Tuning a minibinder against an ASCH domain-containing protein

The target is an ASCH domain-containing protein, or possibly one domain of it: MIHIAIMKKEWGFLEKILTGQKTIESRWYKNKYKPWDAIKKGDAVYFKNSGEPVLIKTQVKKIMQFSDLSPKKGKEILNAYGKDIGIEKNDIAEFSRKFRDKKYGILIFLAKAQKIKPFQIDKKGFGAMASWITVNNIHEIQQISQG

The starting minibinder has 79 residues: NLYKNQYFFRGELSDEELKEVEEYLEKKKIPLMHIREDNDVYLSAPRSEEAKKYLKSKGLKVISLKEFKKEAGDYKDNI

Backbone model:
Amino acid sequence: MIHIAIMKKEWGFLEKILTGQKTIESRWYKNKYKPWDAIKKGDAVYFKNSGEPVLIKTQVKKIMQFSDLSPKKGKEILNAYGKDIGIEKNDIAEFSRKFRDKKYGILIFLAKAQKIKPFQIDKKGFGAMASWITVNNIHEIQQISQG
Amino acid sequence: NLYKNQYFFRGELSDEELKEVEEYLEKKKIPLMHIREDNDVYLSAPRSEEAKKYLKSKGLKVISLKEFKKEAGDYKDNI
């Protein structure tokens, strides 16, 4: 499976992935949405900021999943893994508060981060506000450029 | 402490068996953490006789925190 993770630019997470400061991508949901039970070791995860092309390719090293989360458990996860998620220590409380109503958590351990030739994606069929996309083949979503 | 008051388990579960475990524990409102590599699964759940009995009935074996941390990663307190 191929995944595209769409990030908020203001958080600077793409730069942190390239430098190795961020080695874990976290996803937090109220309901079971992809990539819950749909992402495995060896899958590719591509990263882009919202409104920008895909810039980074990674490979999944390991997956941790958490169900029936509480605010306390969510904070414990962020305290344990927040540095590797790329969250500054001073921001842990803010992120814990942001995720306090989420029942499902996914930690995606990343390897082989590399900058790639940028490409655009077509989100048609996945919703304009989608922040995570899973497809069988990158050609299902990649916009074809005229060369 | 993410690992406080938990039992830890290891065993082989298919995708379907793992989904069944997730659903059963969720109905009981028992939090679950799991790590999966192919059919080799590591799980952490609250110290609960109900959860332990169920998970052992699925063929999972209780393991030590040390063995679980080996797979989960050795994360130290950040201070």

All structures and binding outcomes here are computed predictions, and none has been checked by experiment.

Would dropping the variant with I to Y at position 35 and N to Q at position 78 mean missing a better binder? No, predicted binding is far worse. In the parent sequence, the binder's strand residue I35 rests against target K62 and M64, while its loop residue N78 only grazes the target. The variant cannot be placed reliably. Tyrosine may be too bulky at 35, but neither mutation is tested alone.

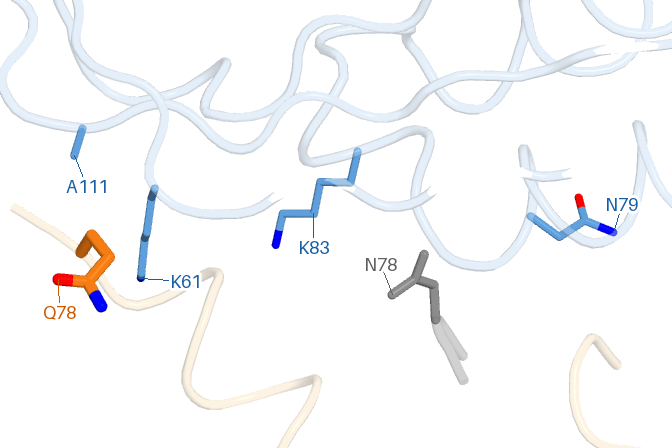
N to Q at position 78, overlaid on the parent's pose near target N79 and K83, with the old side chain gray, the new one orange and target residues blue. Each close-up shows one of several predicted models, with close polar atoms joined by dashes; the description keeps to bonds found in a majority of the models.

Is binding gained or reduced with E to S at position 23 and L to P at position 32? Sharply reduced, in the prediction. The binder's helical E23 hardly reaches target K32, but its strand residue L32 forms a backbone hydrogen bond with target S67. Proline has no backbone NH and tends to disrupt strand pairing, which could explain why no dependable complex emerges.

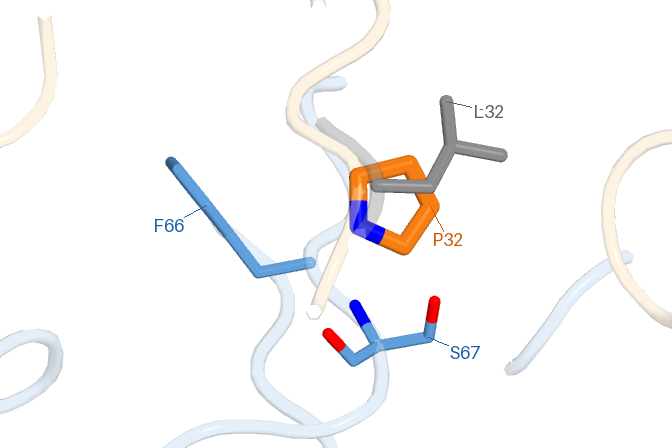
L to P at position 32, overlaid on the parent's pose beside target F66 and S67.

Is the variant with E to R at position 22 and P to V at position 46 an upgrade or a downgrade? A large predicted downgrade. Binder E22, in the first helix, lies against target W36 and near the like-charged D37, while binder P46, in the third strand, has no lasting contact. Arginine looks a natural partner for D37, yet the variant's placement is uncertain, and the contacts do not explain why.

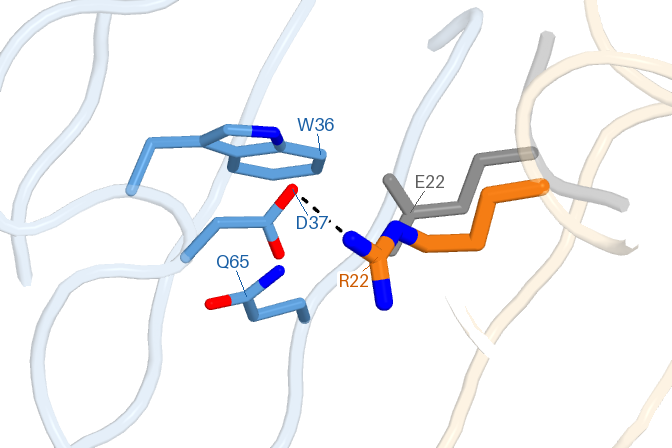
E to R at position 22, with target W36, D37 and Q65.

If we leave out the variant with E to R at position 26 and I to Y at position 30, do we miss a better binder? No, modelled binding falls steeply. The binder's helical E26 forms a salt bridge with target K32 and a hydrogen bond with target Y104, whereas its loop residue I30 just brushes target D68. Arginine would put a positive charge beside K32, a possible reason the variant finds no convincing fit.

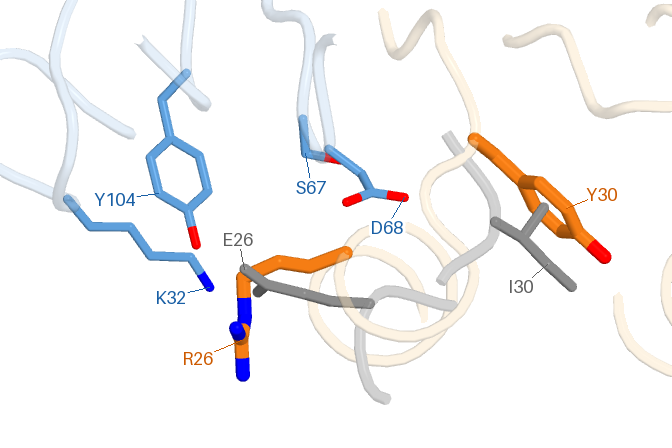
E to R at position 26 and I to Y at position 30, overlaid on the parent's pose near target K32, D68 and Y104.

Does binding rise or fall with N to Q at position 1 and H to Y at position 34? It is predicted to fall a long way. Binder N1 only skims target E76, while binder H34 lies against target Q65 and pairs with its backbone. With no trustworthy model of the new complex, the loss cannot be assigned to either mutation.

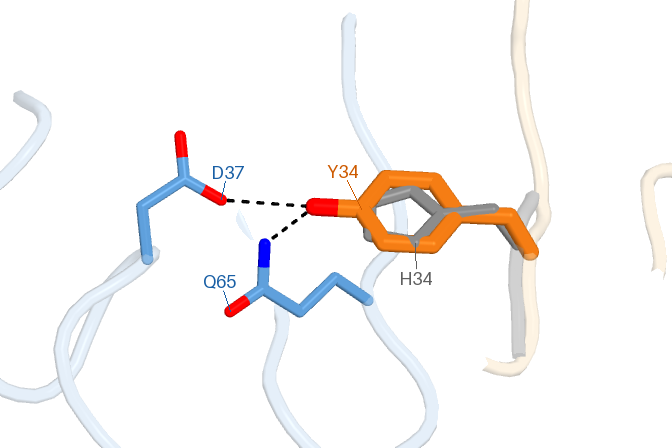
H to Y at position 34, with target D37 and Q65.

For binding to the target, is P to Y at position 31 an upgrade or a downgrade? A severe downgrade, as computed. Binder P31 sits against target D68, in the loop just before the pairing strand, and the tyrosine variant has no reliable placement. Proline's compact, rigid ring may shape this approach in a way a large aromatic side chain cannot.

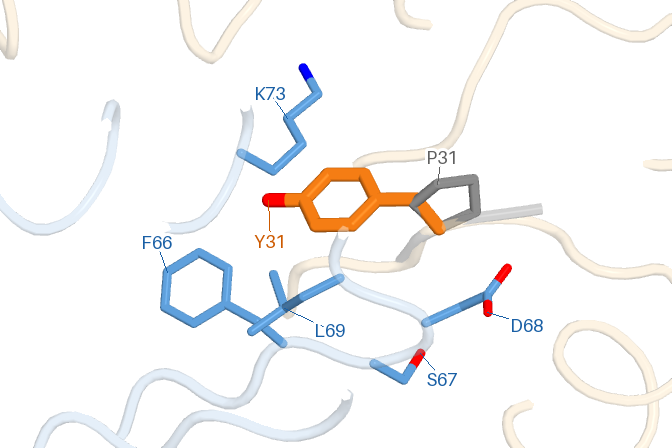
P to Y at position 31, with target F66, S67, D68 and K73.

Would skipping the variant with E to I at position 22 and H to Q at position 34 cost us a better binder? No, predicted binding declines. Binder Q34 keeps the contacts with target Q65, but I22 gives up target W36 and only grazes K32 and S67. Binder I79 also leaves target K89. Losing W36 may matter, though the mutations are not separated.

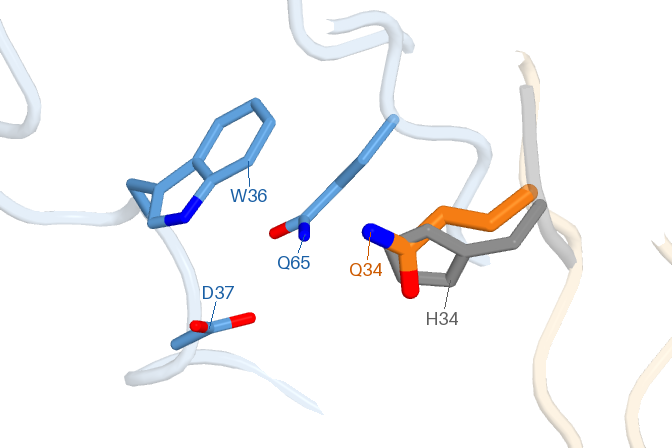
H to Q at position 34, with target W36, D37 and Q65.

Is binding gained or reduced with R to K at position 36 and E to K at position 71? Gained, according to the prediction. On the binder's strand, R36 brushes target I63, whereas K36 sits near the like-charged target K40. In the third helix, K71 retains the backbone hydrogen bond to target K62 and binder A72 adds another, although binder I79 loses target K89. The helix may be better seated, but the credit belongs to the pair. Both mutations are carried forward, replacing the starting design as the parent sequence.

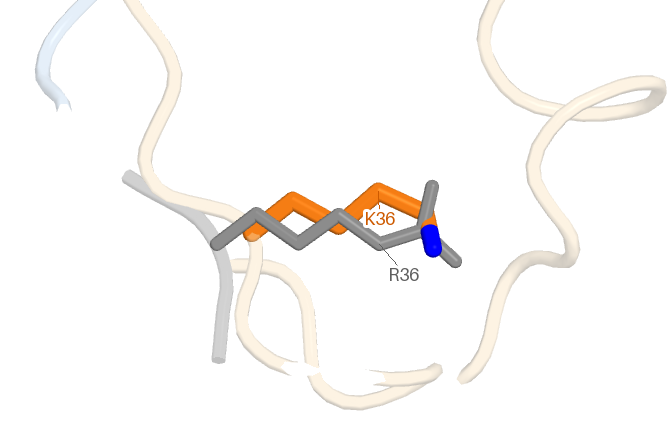
R to K at position 36, with no target residue close enough to draw.

On this new parent sequence, is E to R at position 22 with P to V at position 46 an upgrade or a downgrade? A predicted downgrade. Binder R22 stays against target W36 and forms a salt bridge with D37, while V46 makes no lasting contact. However, the hydrogen bond from binder E22 to W36 is gone, and binder P31 slips off target D68. These losses may outweigh the salt bridge and the new contacts of binder L2 and E26 with target A80 and S67.

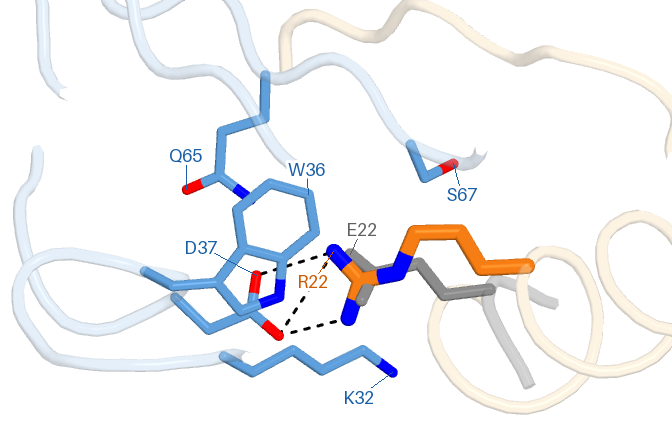
E to R at position 22, with target K32, W36 and D37.

Would discarding the variant with Q to E at position 6 and K to Q at position 71 mean missing a better binder? No, it is expected to bind less well. In the binder's first strand, E6 turns a glancing contact with target K73 into a salt bridge, but Q71 loses the backbone hydrogen bond to target K62. That hold on K62 may be worth more than the added charge pair.

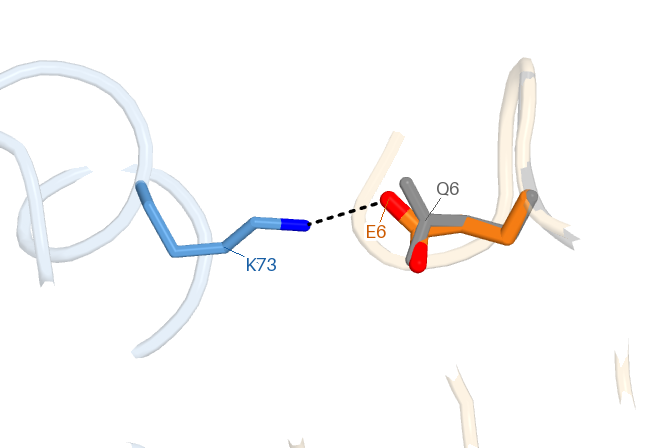
Q to E at position 6, with target K73.

Does binding rise or fall with K to R at position 36 and N to T at position 78? Neither, as predicted binding is about the same. Binder R36 stays near target K40, as the lysine does, and position 78 has no persistent contact before or after. This hints that the earlier gain owes more to position 71, without proving it. The parent sequence stays as it is.

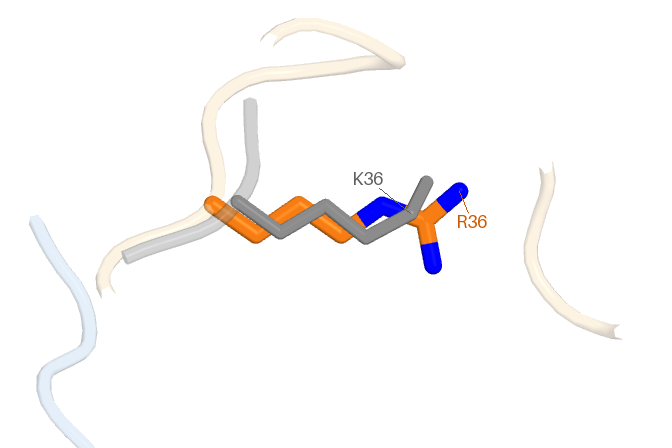
K to R at position 36, with no target residue near enough to show.

Is the variant with I to R at position 30 and P to R at position 31 a step up or down? A long step down in modelled binding. Binder I30 brushes target D68 and P31 rests on it, so arginines might seem to suit that acidic residue. Yet no credible complex results. As with tyrosine at 31, losing the proline's shape is a plausible cause, though position 30 may contribute.

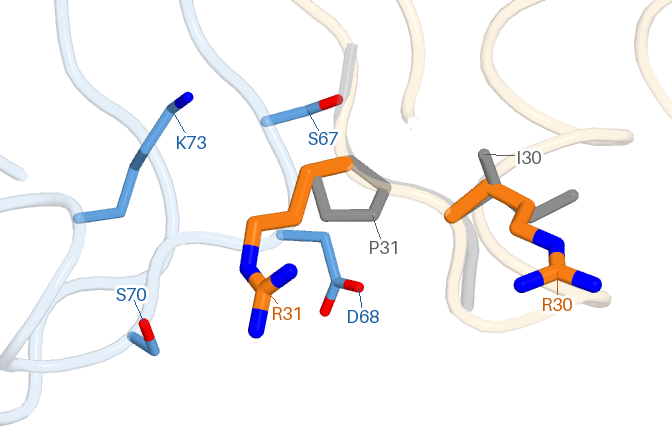
I to R at position 30 and P to R at position 31, with target S67, D68, S70 and K73.

If we pass over A to Y at position 72, do we miss a better binder? No, predicted binding is much poorer. Binder A72 offers its backbone to target K62, and with tyrosine there the binder cannot be positioned with confidence. The helix probably runs too close to the target to make room for a large ring.

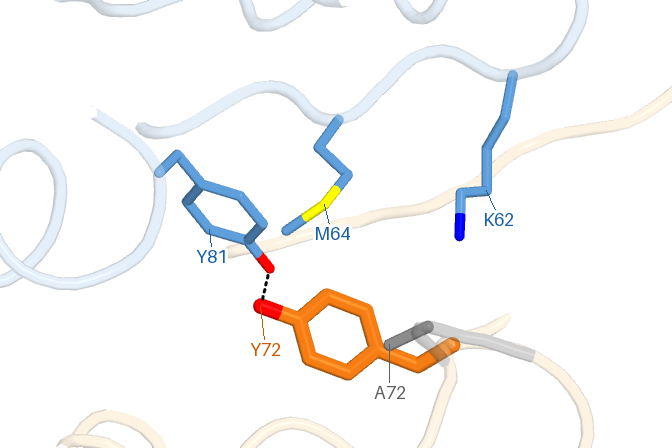
A to Y at position 72, with target K62, M64 and Y81.

Is binding gained or reduced with D to E at position 15? Neither, since the computed result is about level. In the binder's first helix, D15 forms a salt bridge with target K40, which the longer E15 only skims. Binder K36 also ceases to sit near K40, so either the effects offset each other or this bridge matters little. The mutation is not kept.

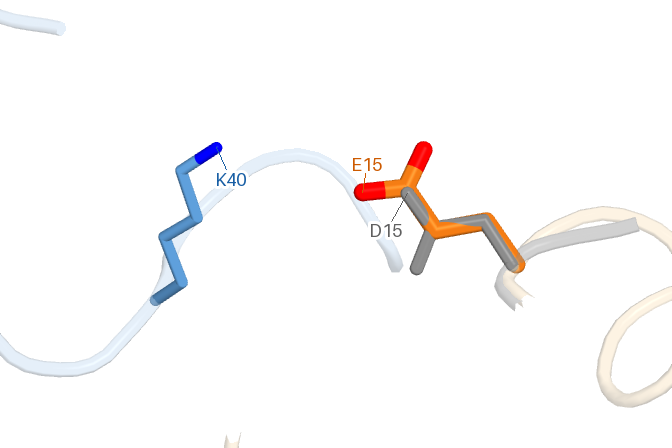
D to E at position 15, with target K40.

Is E to L at position 22 with E to R at position 26 an upgrade or a downgrade? A major predicted downgrade. The parent's glutamates hydrogen bond to target W36 and Y104, and E26 pairs with target K32. Leucine's side chain cannot hydrogen bond and arginine reverses the charge, which may together explain the lack of a well-defined complex.

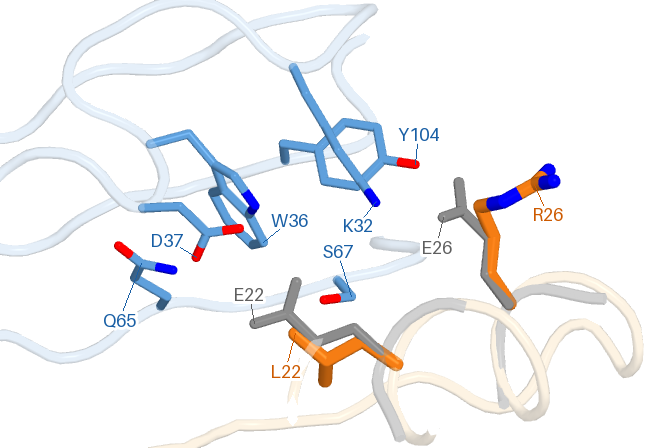
E to L at position 22 and E to R at position 26, with target K32, W36, D37 and Y104.

Would dropping H to Y at position 34, this time on its own, mean missing a better binder? Yes, it is predicted to bind better, and it joins the parent sequence. Like the histidine, binder Y34 lies against target Q65, hydrogen bonds to it and pairs with its backbone. Elsewhere, binder L2 gains target A80 and binder E22 gains target S67 but loses its hydrogen bond to W36. Binder D15 and K36 disengage from target K40, and binder E26 approaches the like-charged target D68. These mixed shifts offer no clear explanation. The earlier loss with this tyrosine may reflect the accompanying mutation at position 1 or the different parent.

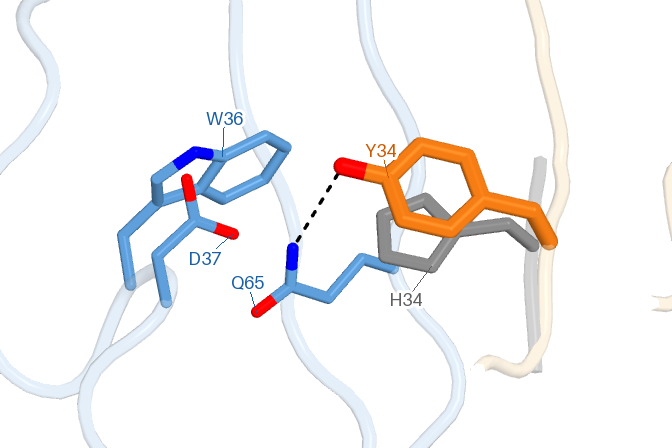
H to Y at position 34, with target W36, D37 and Q65.

The best design carries H to Y at position 34, R to K at position 36 and E to K at position 71, and is predicted to bind far better than the start, with a confidently modelled interface: NLYKNQYFFRGELSDEELKEVEEYLEKKKIPLMYIKEDNDVYLSAPRSEEAKKYLKSKGLKVISLKEFKKKAGDYKDNI

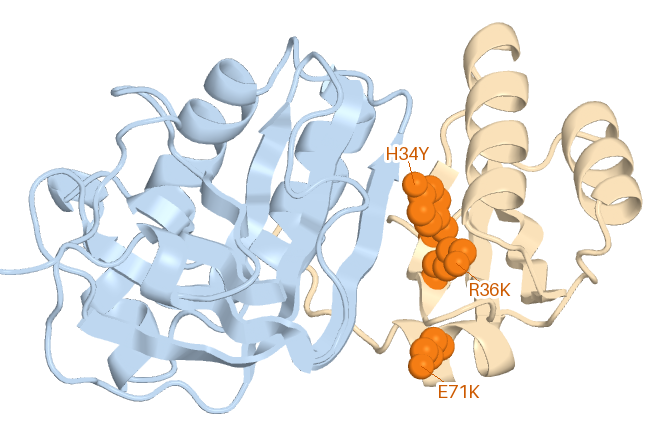
The final complex, with the target pale blue, the binder pale orange and the side chains that differ from the start as orange spheres.

The predictions favor a binder that pairs a strand with the target's own, joining the backbones of binder L32 and Y34 to target S67 and Q65. Tyrosine is preferred over histidine at 34 in the final background. Alongside, the binder's hydrophobic M33 and I35 cover target M64, F66 and K62, its E37 pairs with target K41, and its P31 meets target D68. Glutamates are favored at binder positions 22 and 26, facing target K32 and Y104. Lysine at 71 and a small alanine at 72 suit the helix whose backbone holds target K62. In the final model, binder L2 and Y75 also cover target A80 and Y81, and binder N78 and I79 meet target N79, though their individual worth is untested.

The predictions argue against replacing binder P31 or adding bulk at 72. Less directly, from paired mutations, they discourage proline at 32, tyrosine at 35, arginine at 22 or 26, and hydrophobic replacements at 22. They also give little reason to chase a new salt bridge at the expense of existing hydrogen bonds and close fit.